The target is the CRISPR-associated endoribonuclease Cas2 from Leptospira. The site comprises helical residues R17, K21, I55, H56 and N57, and the loop stretch K58, Y59, D60, L61, Q62 and I63.

Target sequence: MKNFIEILVCYDIESNRIRKKVSDMLKDFGLVSIQKSVYWGWVIPAEKKAILHNIHNKYDLQISDRVLVMDVNLASNAKSILIGYSDIELKRFEDDVQLVI

Starting antibody Fv: VH: QVQLKQSGPGLVQPSQSLSITCTVSGFSLTNYGVHWVRQSPGKGLEWLGVIDTDGSTEYNTPFTSRLSINKDNSKSQVFFKMNSLQSNDTAIYYCARGTGLTGHALGYWGQGTLVTVSA VL: DILLTQSPVILSVSPGERVSFSCRASQSIDDGLHWYQQRTNGSPRLLIKYADQLLDGIPSRFSGSGSGTDFTLSINSVESEDIADYYCQQSDEWPITFGAGTKLELK

This is the structural model for those sequences.
């Protein structure tokens, strides 16, 4: 069984070009958009390192830009407050952990 | 405006050390890393290393044993030191900064420091 | 290390001609390729970042294209002040590497 890390990636990036590259990169690692400029999912430690490497080295982020990468426990944390998410979307958070292989 | 000003040219005897100070203005060393690149007739443009915002460094492999980059954020200065120079280390040495907080397109360059290692 | 191969070594052109500079990477670097001009006795000057993004203050006759392994810098009408050496640089992986350069000269 692989060690997965649940991560949340949030960004505020002014350039449309860089914003698209970041979103495409996050999707390529299997993260899904849960809000505008908010990506979520499970990665192995090597994948988290690769995401951080790409953010530091492959994009020309400016002083006005922000990127936040956090380890989270959103899917299983009873104290999480999710407003505007359907039961199907909430179920997806749980089921994505089950798709290990 | 962003500027990087380097200490002046040097004549270095073989096996001695090279020290260059890069004084920056128009930006903070807490927001941008500073790279070092040299240019020689034999090897052209050669990246030597970088000191990042948190003081961590990355060095090009051939130089890891003899290169040391340090900085003083409050003085806006970056210090390049390379030991054990030989004649093939004769080059123009540059400090440079990227165009952004991340990525490594080098948009701002010092004027260069000519270093001659006597044969 | 990623090898950048520039060709040709020398470009000889007349004023007003279009010229293109080639840079080929030994592996895919996506769009992480940057172009520099260096005039005699000058520091390198960044012209193009990330394959095709023209820096502020660079004349619009300069343009860049490519992704993956094959990249091109173009000058659509060469002027005398464009006489310089031109270098490509990748920033996709450590260590940062540069091409050997292409010299642009007038006939």
């Amino acid at each position: 069984m692989k060690n997965f890390i649940e991560i949340l990636v949030c960004y505020d990036i002014e350039s449309n070009r860089i914003r698209k590259k970041v979103s495409d990169m996050l999707k390529d690692f299997g993260l899904v958009s849960i809000q505008k400029s908010v990506y979520w999912g499970w990665v192995i430690p090597a994948e988290k390192k690769a995401i951080l490497h790409n953010i530091h080295n492959k994009y020309d982020l400016q002083i006005s830009d922000r990127v936040l990468v956090m380890d989270v426990n959103l899917a299983s944390n009873a104290k999480s407050i999710l407003i505007g998410y359907s039961d199907i979307e909430l179920k997806r958070f749980e089921d994505d952990v089950q798709l290990v292989i | 405006q962003v500027q990087l000003k380097q200490s002046g040219p040097g004549l270095v005897q073989p096996s001695q050390s090279l020290s260059i100070t890069c004084t920056v203005s128009g930006f903070s060393l807490t927001n941008y890393g500073v790279h070092w690149v040299r240019q020689s007739p034999g090897k052209g443009l050669e990246w030597l290393g970088v000191i990042d915002t948190d003081g961590s460094t990355e060095y090009n492999t051939p130089f890891t044993s003899r290169l040391s980059i340090n900085k003083d954020n409050s003085k806006s200065q970056v210090f390049f030191k390379m030991n054990s120079l030989q004649s093939n280390d004769t080059a123009i040495y540059y400090c440079a900064r990227g165009t952004g907080l991340t990525g490594h397109a080098l948009g701002y360059w010092g004027q260069g420091t000519l270093v001659t290692v006597s044969a | 290390d990623i090898l950048l191969t520039q060709s040709p070594v020398i470009l000889s052109v007349s004023p007003g001609e279009r010229v293109s500079f080639s840079c080929r990477a030994s592996q895919s670097i996506d769009d992480g390729l940057h172009w520099y001009q260096q005039r005699t006795n000058g520091s390198p000057r960044l012209l193009i970042k990330y394959a095709d993004q023209l820096l502020d203050g660079i004349p619009s006759r300069f343009s860049g294209s490519g992704s993956g392994t094959d990249f091109t810098l173009s000058i659509n009408s060469v002027e005398s002040e464009d006489i310089a050496d031109y270098y490509c640089q990748q920033s996709d992986e450590w260590p940062i590497t540069f091409g050997a350069g292409t010299k642009l000269e007038l006939k």

Numbering runs sequentially along each chain. Antibody residues are marked heavy or light, and unmarked residues belong to the target. All structures and outcomes reflect what a model predicts, and none comes from experiment. Each mutant is built on the running best, initially the starting Fv, and compared with it.

With heavy G100->R + light Y50->F, binding would probably be compromised. Originally, the heavy G100 backbone hydrogen-bonds to D60, while light Y50 rests against D60 and bonds to R17 through backbone. The mutant has no reliable pose, so crowding by arginine and loss of the tyrosine hydroxyl both remain possible causes.

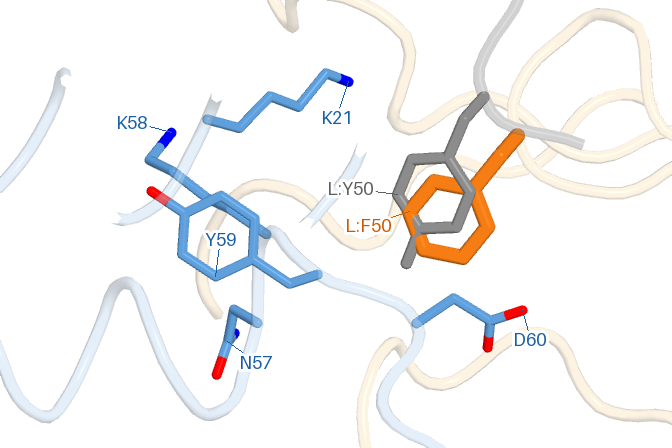
Light Y50->F near K21 and N57 to D60, with the old side chain gray, the new one orange and target residues blue. Dashes in these pictures mark polar contacts in a single prediction; some don't hold up in repeat predictions, and the text doesn't count them.

Heavy T99->E + light D92->S is predicted to hurt binding badly. Heavy T99 normally hydrogen-bonds to D60, and light D92 forms a salt bridge with K58. The model cannot place the mutant confidently. Plausibly, glutamate repels D60, while serine gives up the charge that complements K58.

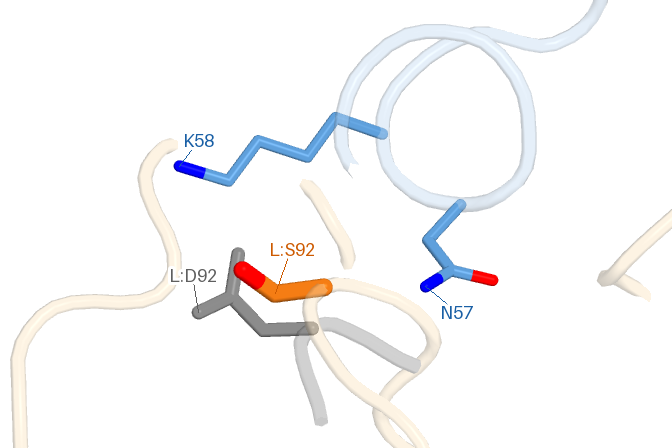
Light D92->S beside N57 and K58.

Computed affinity following heavy L101->W + light Y50->R decreases sharply. Heavy L101 pairs backbones with L61 and lies against Q62 and I63. No dependable pose emerges. Tryptophan may be too large here, or arginine may be unwelcome near R17 and K21.

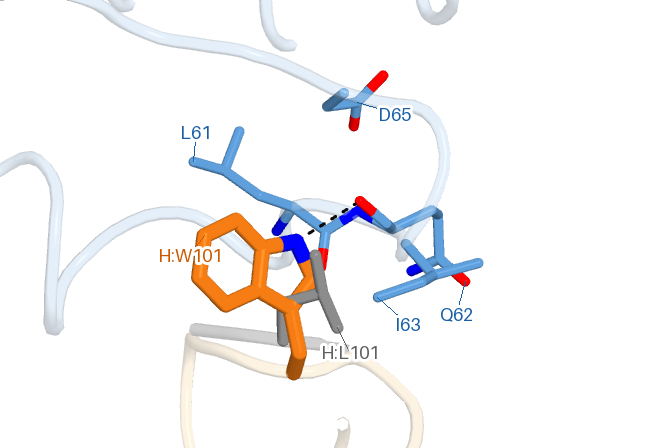
Heavy L101->W beside L61, Q62, I63 and D65.

Modelled binding by heavy T99->S + heavy G103->L trails the running best by a wide margin, and the pose is unresolved. Serine retains a hydroxyl that could reach D60. Heavy G103, however, makes backbone hydrogen bonds with H56 and Y59, an approach that may leave no room for leucine. Neither mutation is tested alone.

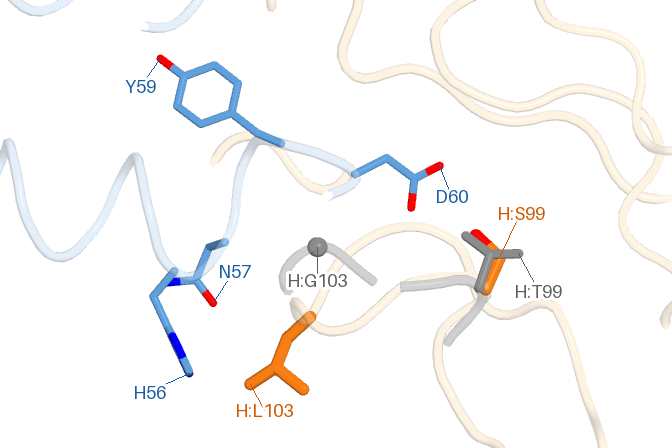
Heavy T99->S + heavy G103->L near H56, N57, Y59 and D60.

Heavy L101->N + heavy T102->M likely makes a looser binder. Asparagine keeps the L61 backbone bond and I63 contact but loses Q62. Methionine still meets H56 and L61, yet lacks threonine's hydrogen bond to the Y59 backbone, and heavy G103 loses its bond to H56. Reduced packing and the missing hydroxyl may both contribute.

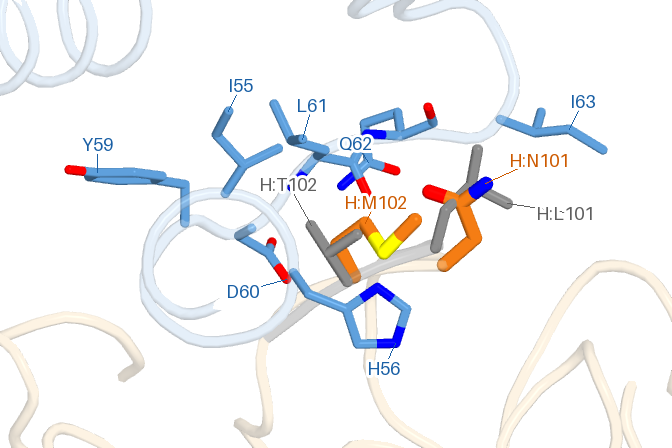
Heavy L101->N + heavy T102->M against H56 and Y59 to I63.

With heavy L101->F + light S91->L, binding would probably stay about the same. Phenylalanine preserves leucine's contacts and adds packing against L61, while light L91 only grazes N57 and K58. Light Y50 gains contacts along K58 to D60, but heavy G103 loses its H56 bond. These shifts may cancel, and the running best stands.

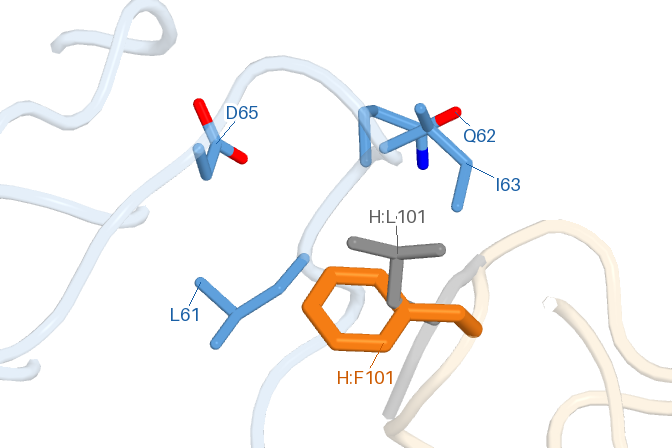
Heavy L101->F beside L61, Q62, I63 and D65.

Heavy Y32->A + heavy T99->S is expected to hurt binding severely, and yields no trustworthy pose. Heavy Y32 only brushes I63, so its ring may matter more as support for the antibody's loops. Alternatively, since both heavy T99->S mutants fare poorly, threonine's methyl may help orient its hydroxyl toward D60.

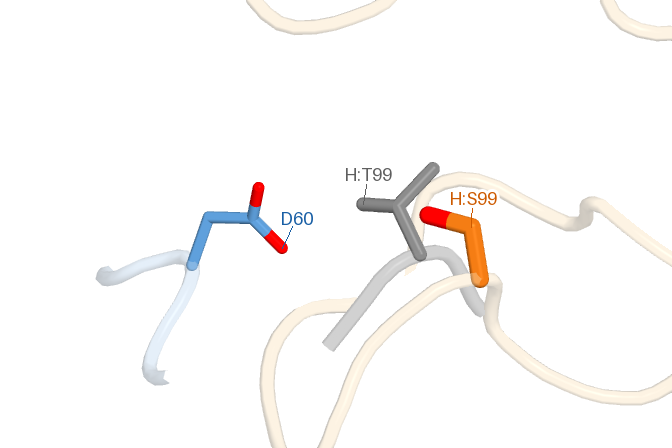
Heavy T99->S beside D60.

Predicted affinity following light G32->Q + light Q53->E increases. Light G32 has no persistent target contact, whereas glutamine lies along K58 and hydrogen-bonds to its backbone. Light Q53 only skims R17, whereas glutamate packs against it and forms a salt bridge. Either new contact could account for the gain, and this mutant becomes the running best.

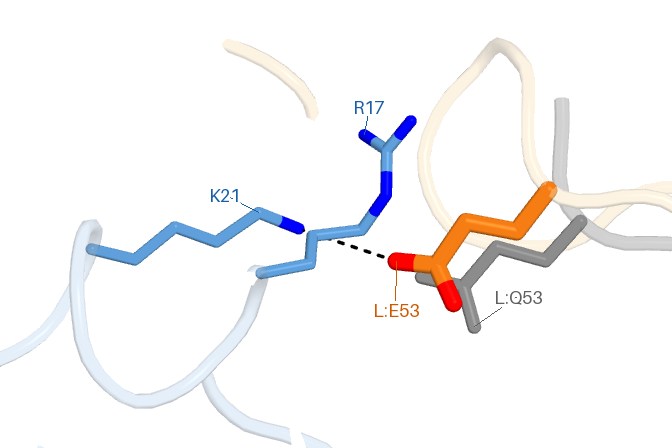
Light Q53->E near R17 and K21.

Computed binding by heavy T102->I + light S91->N falls short of the running best. Isoleucine keeps the H56 contact but loses L61 packing and the hydrogen bonds to the Y59 and L61 backbones. Heavy G103 loses both backbone bonds, and light K49 stops packing against D60. A new bond from light N91 to the N57 backbone apparently cannot compensate.

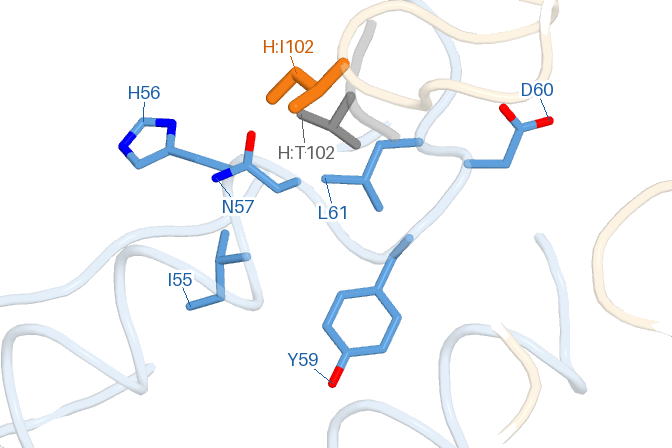
Heavy T102->I among I55, H56, N57 and Y59 to L61.

Heavy L101->V + light W94->F likely makes a tighter binder. Valine keeps the L61 backbone bond and packs against L61, Q62 and I63, as leucine does in the running best. Light F94, like the tryptophan, hardly reaches N57. The contacts do not explain the gain, although β-branched valine may favor an extended backbone suited to this pairing. Both mutations carry forward.

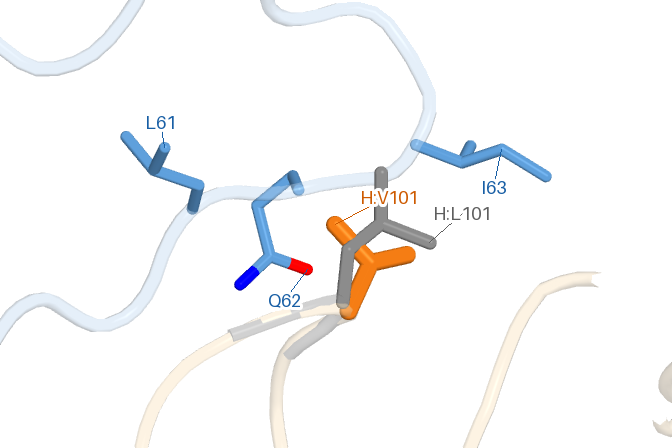
Heavy L101->V against L61, Q62 and I63.

With heavy N31->T + light L55->V, binding would probably be unchanged. Threonine rests against I63 as asparagine does, and neither residue at light 55 engages the target consistently. The running best is retained.

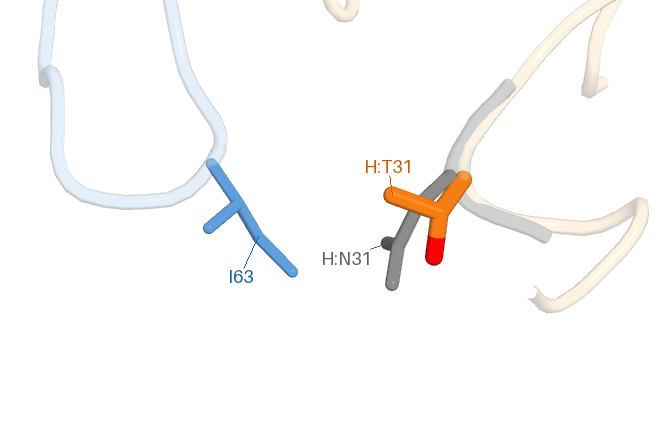
Heavy N31->T beside I63.

Heavy Y32->F + heavy T102->I is predicted to hurt binding greatly. Heavy F32 loses tyrosine's faint I63 contact. Heavy I102 packs against H56, N57 and L61 and keeps a backbone bond to L61, but the Y59 bond disappears. Heavy G103 again loses both backbone bonds, and heavy H104 no longer packs against N57. The recurring pattern suggests that threonine's hydroxyl organizes this loop, though heavy Y32->F may add to the damage.

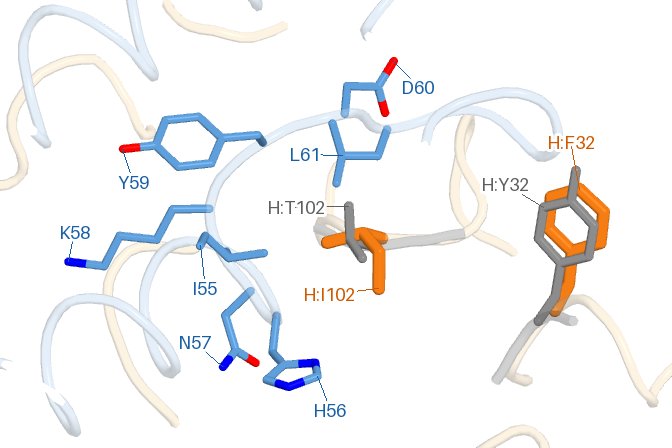
Heavy Y32->F + heavy T102->I near I55 to L61.

Modelled affinity following heavy N31->T + light I96->L is maintained. Heavy T31 again preserves the I63 contact, and light 96 has no lasting target contact with either side chain. Neither mutation is adopted.

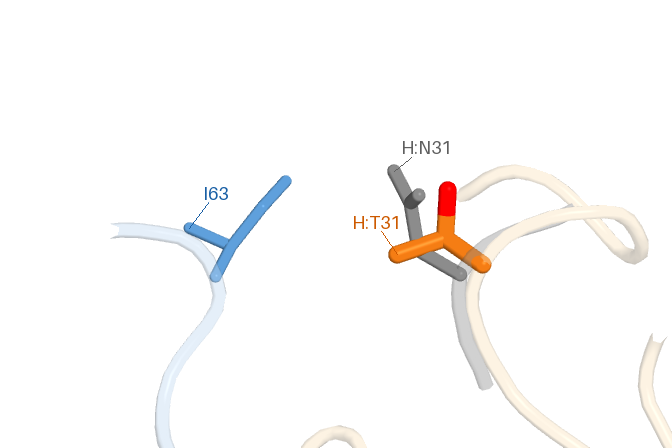
Heavy N31->T next to I63.

Expected binding by light L55->V + light I96->L resembles that of the running best, which stays in place. Both are conservative hydrophobic exchanges at positions that do not steadily meet the target before or after.

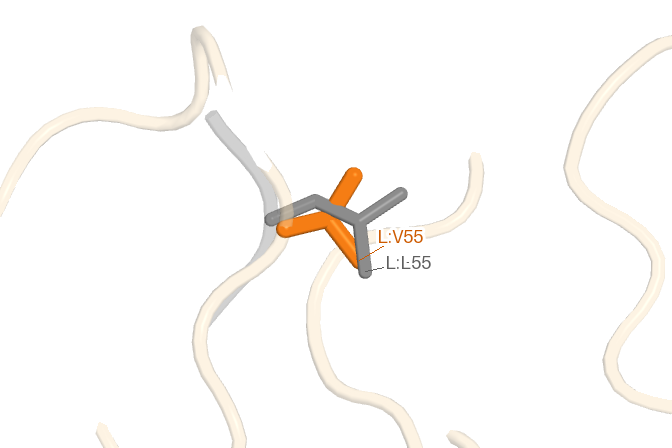
Light L55->V, with no target residue close enough to draw.

Heavy N31->Q + light D52->S likely makes the binder neither tighter nor looser. Glutamine still touches I63. Serine gives up the salt bridge to R17, and heavy G100 loses its D60 bond, while light Y50 gains contacts with Y59 and D60 and light D92 gains a hydrogen bond to K58. These gains, or the presence of light E53 as another partner for R17, may offset the losses. The mutant is not carried forward.

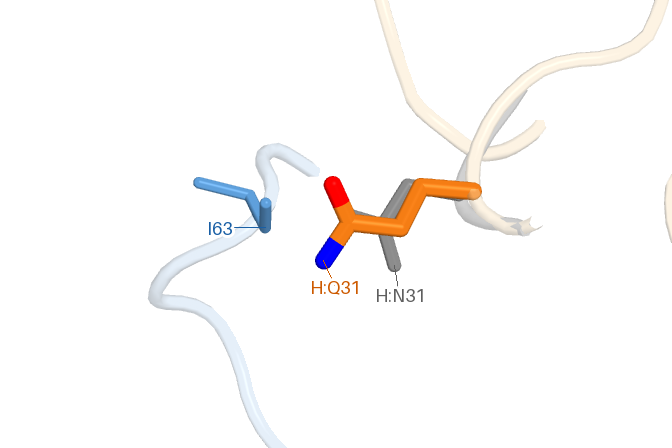
Heavy N31->Q beside I63.

The best design overall carries heavy L101->V + light G32->Q + light Q53->E + light W94->F. Its predicted binding is far better than that of the starting Fv, and its interface is modelled with moderate confidence.

Final sequence: VH: QVQLKQSGPGLVQPSQSLSITCTVSGFSLTNYGVHWVRQSPGKGLEWLGVIDTDGSTEYNTPFTSRLSINKDNSKSQVFFKMNSLQSNDTAIYYCARGTGVTGHALGYWGQGTLVTVSA VL: DILLTQSPVILSVSPGERVSFSCRASQSIDDQLHWYQQRTNGSPRLLIKYADELLDGIPSRFSGSGSGTDFTLSINSVESEDIADYYCQQSDEFPITFGAGTKLELK

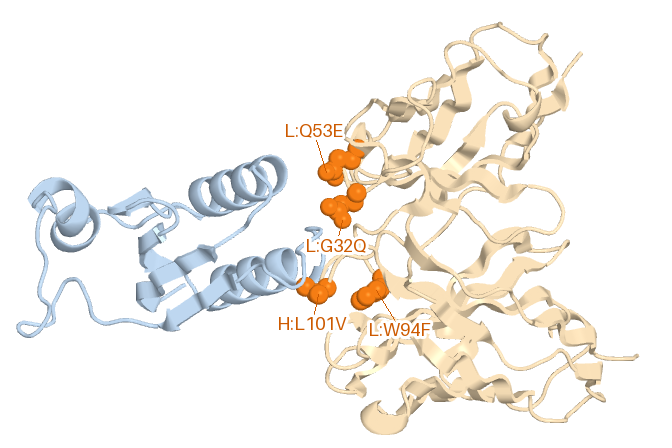
The final complex, with the target pale blue, the binder pale orange and side chains that differ from the start as orange spheres.

The predictions favor a compact heavy CDR3 that hydrogen-bonds along H56 to Q62, much of it through backbone. They favor threonine at heavy 99 for D60, threonine at heavy 102 for the Y59 and L61 backbones, and glycine at heavy 100 and 103. Heavy 101 suits a hydrophobic side chain against L61 to I63, with valine in the best design, and heavy H104 engages N57.

On the light chain, the favored side chains largely complement the target's charges: D31 for K21, D52 and E53 for R17, D92 for K58, and K49 for D60. Light D52 appears dispensable with light E53 present. Light Q32 adds a bond to the K58 backbone, and light Y50 covers D60. Heavy 31, light 55 and light 96 tolerate conservative changes.

Because the mutations come in pairs, individual blame is uncertain. The predictions nonetheless argue against bulky residues replacing the heavy CDR3 glycines, hydrophobic substitutes for heavy T102, like charges facing each other, and changes to heavy T99, heavy Y32 or light Y50.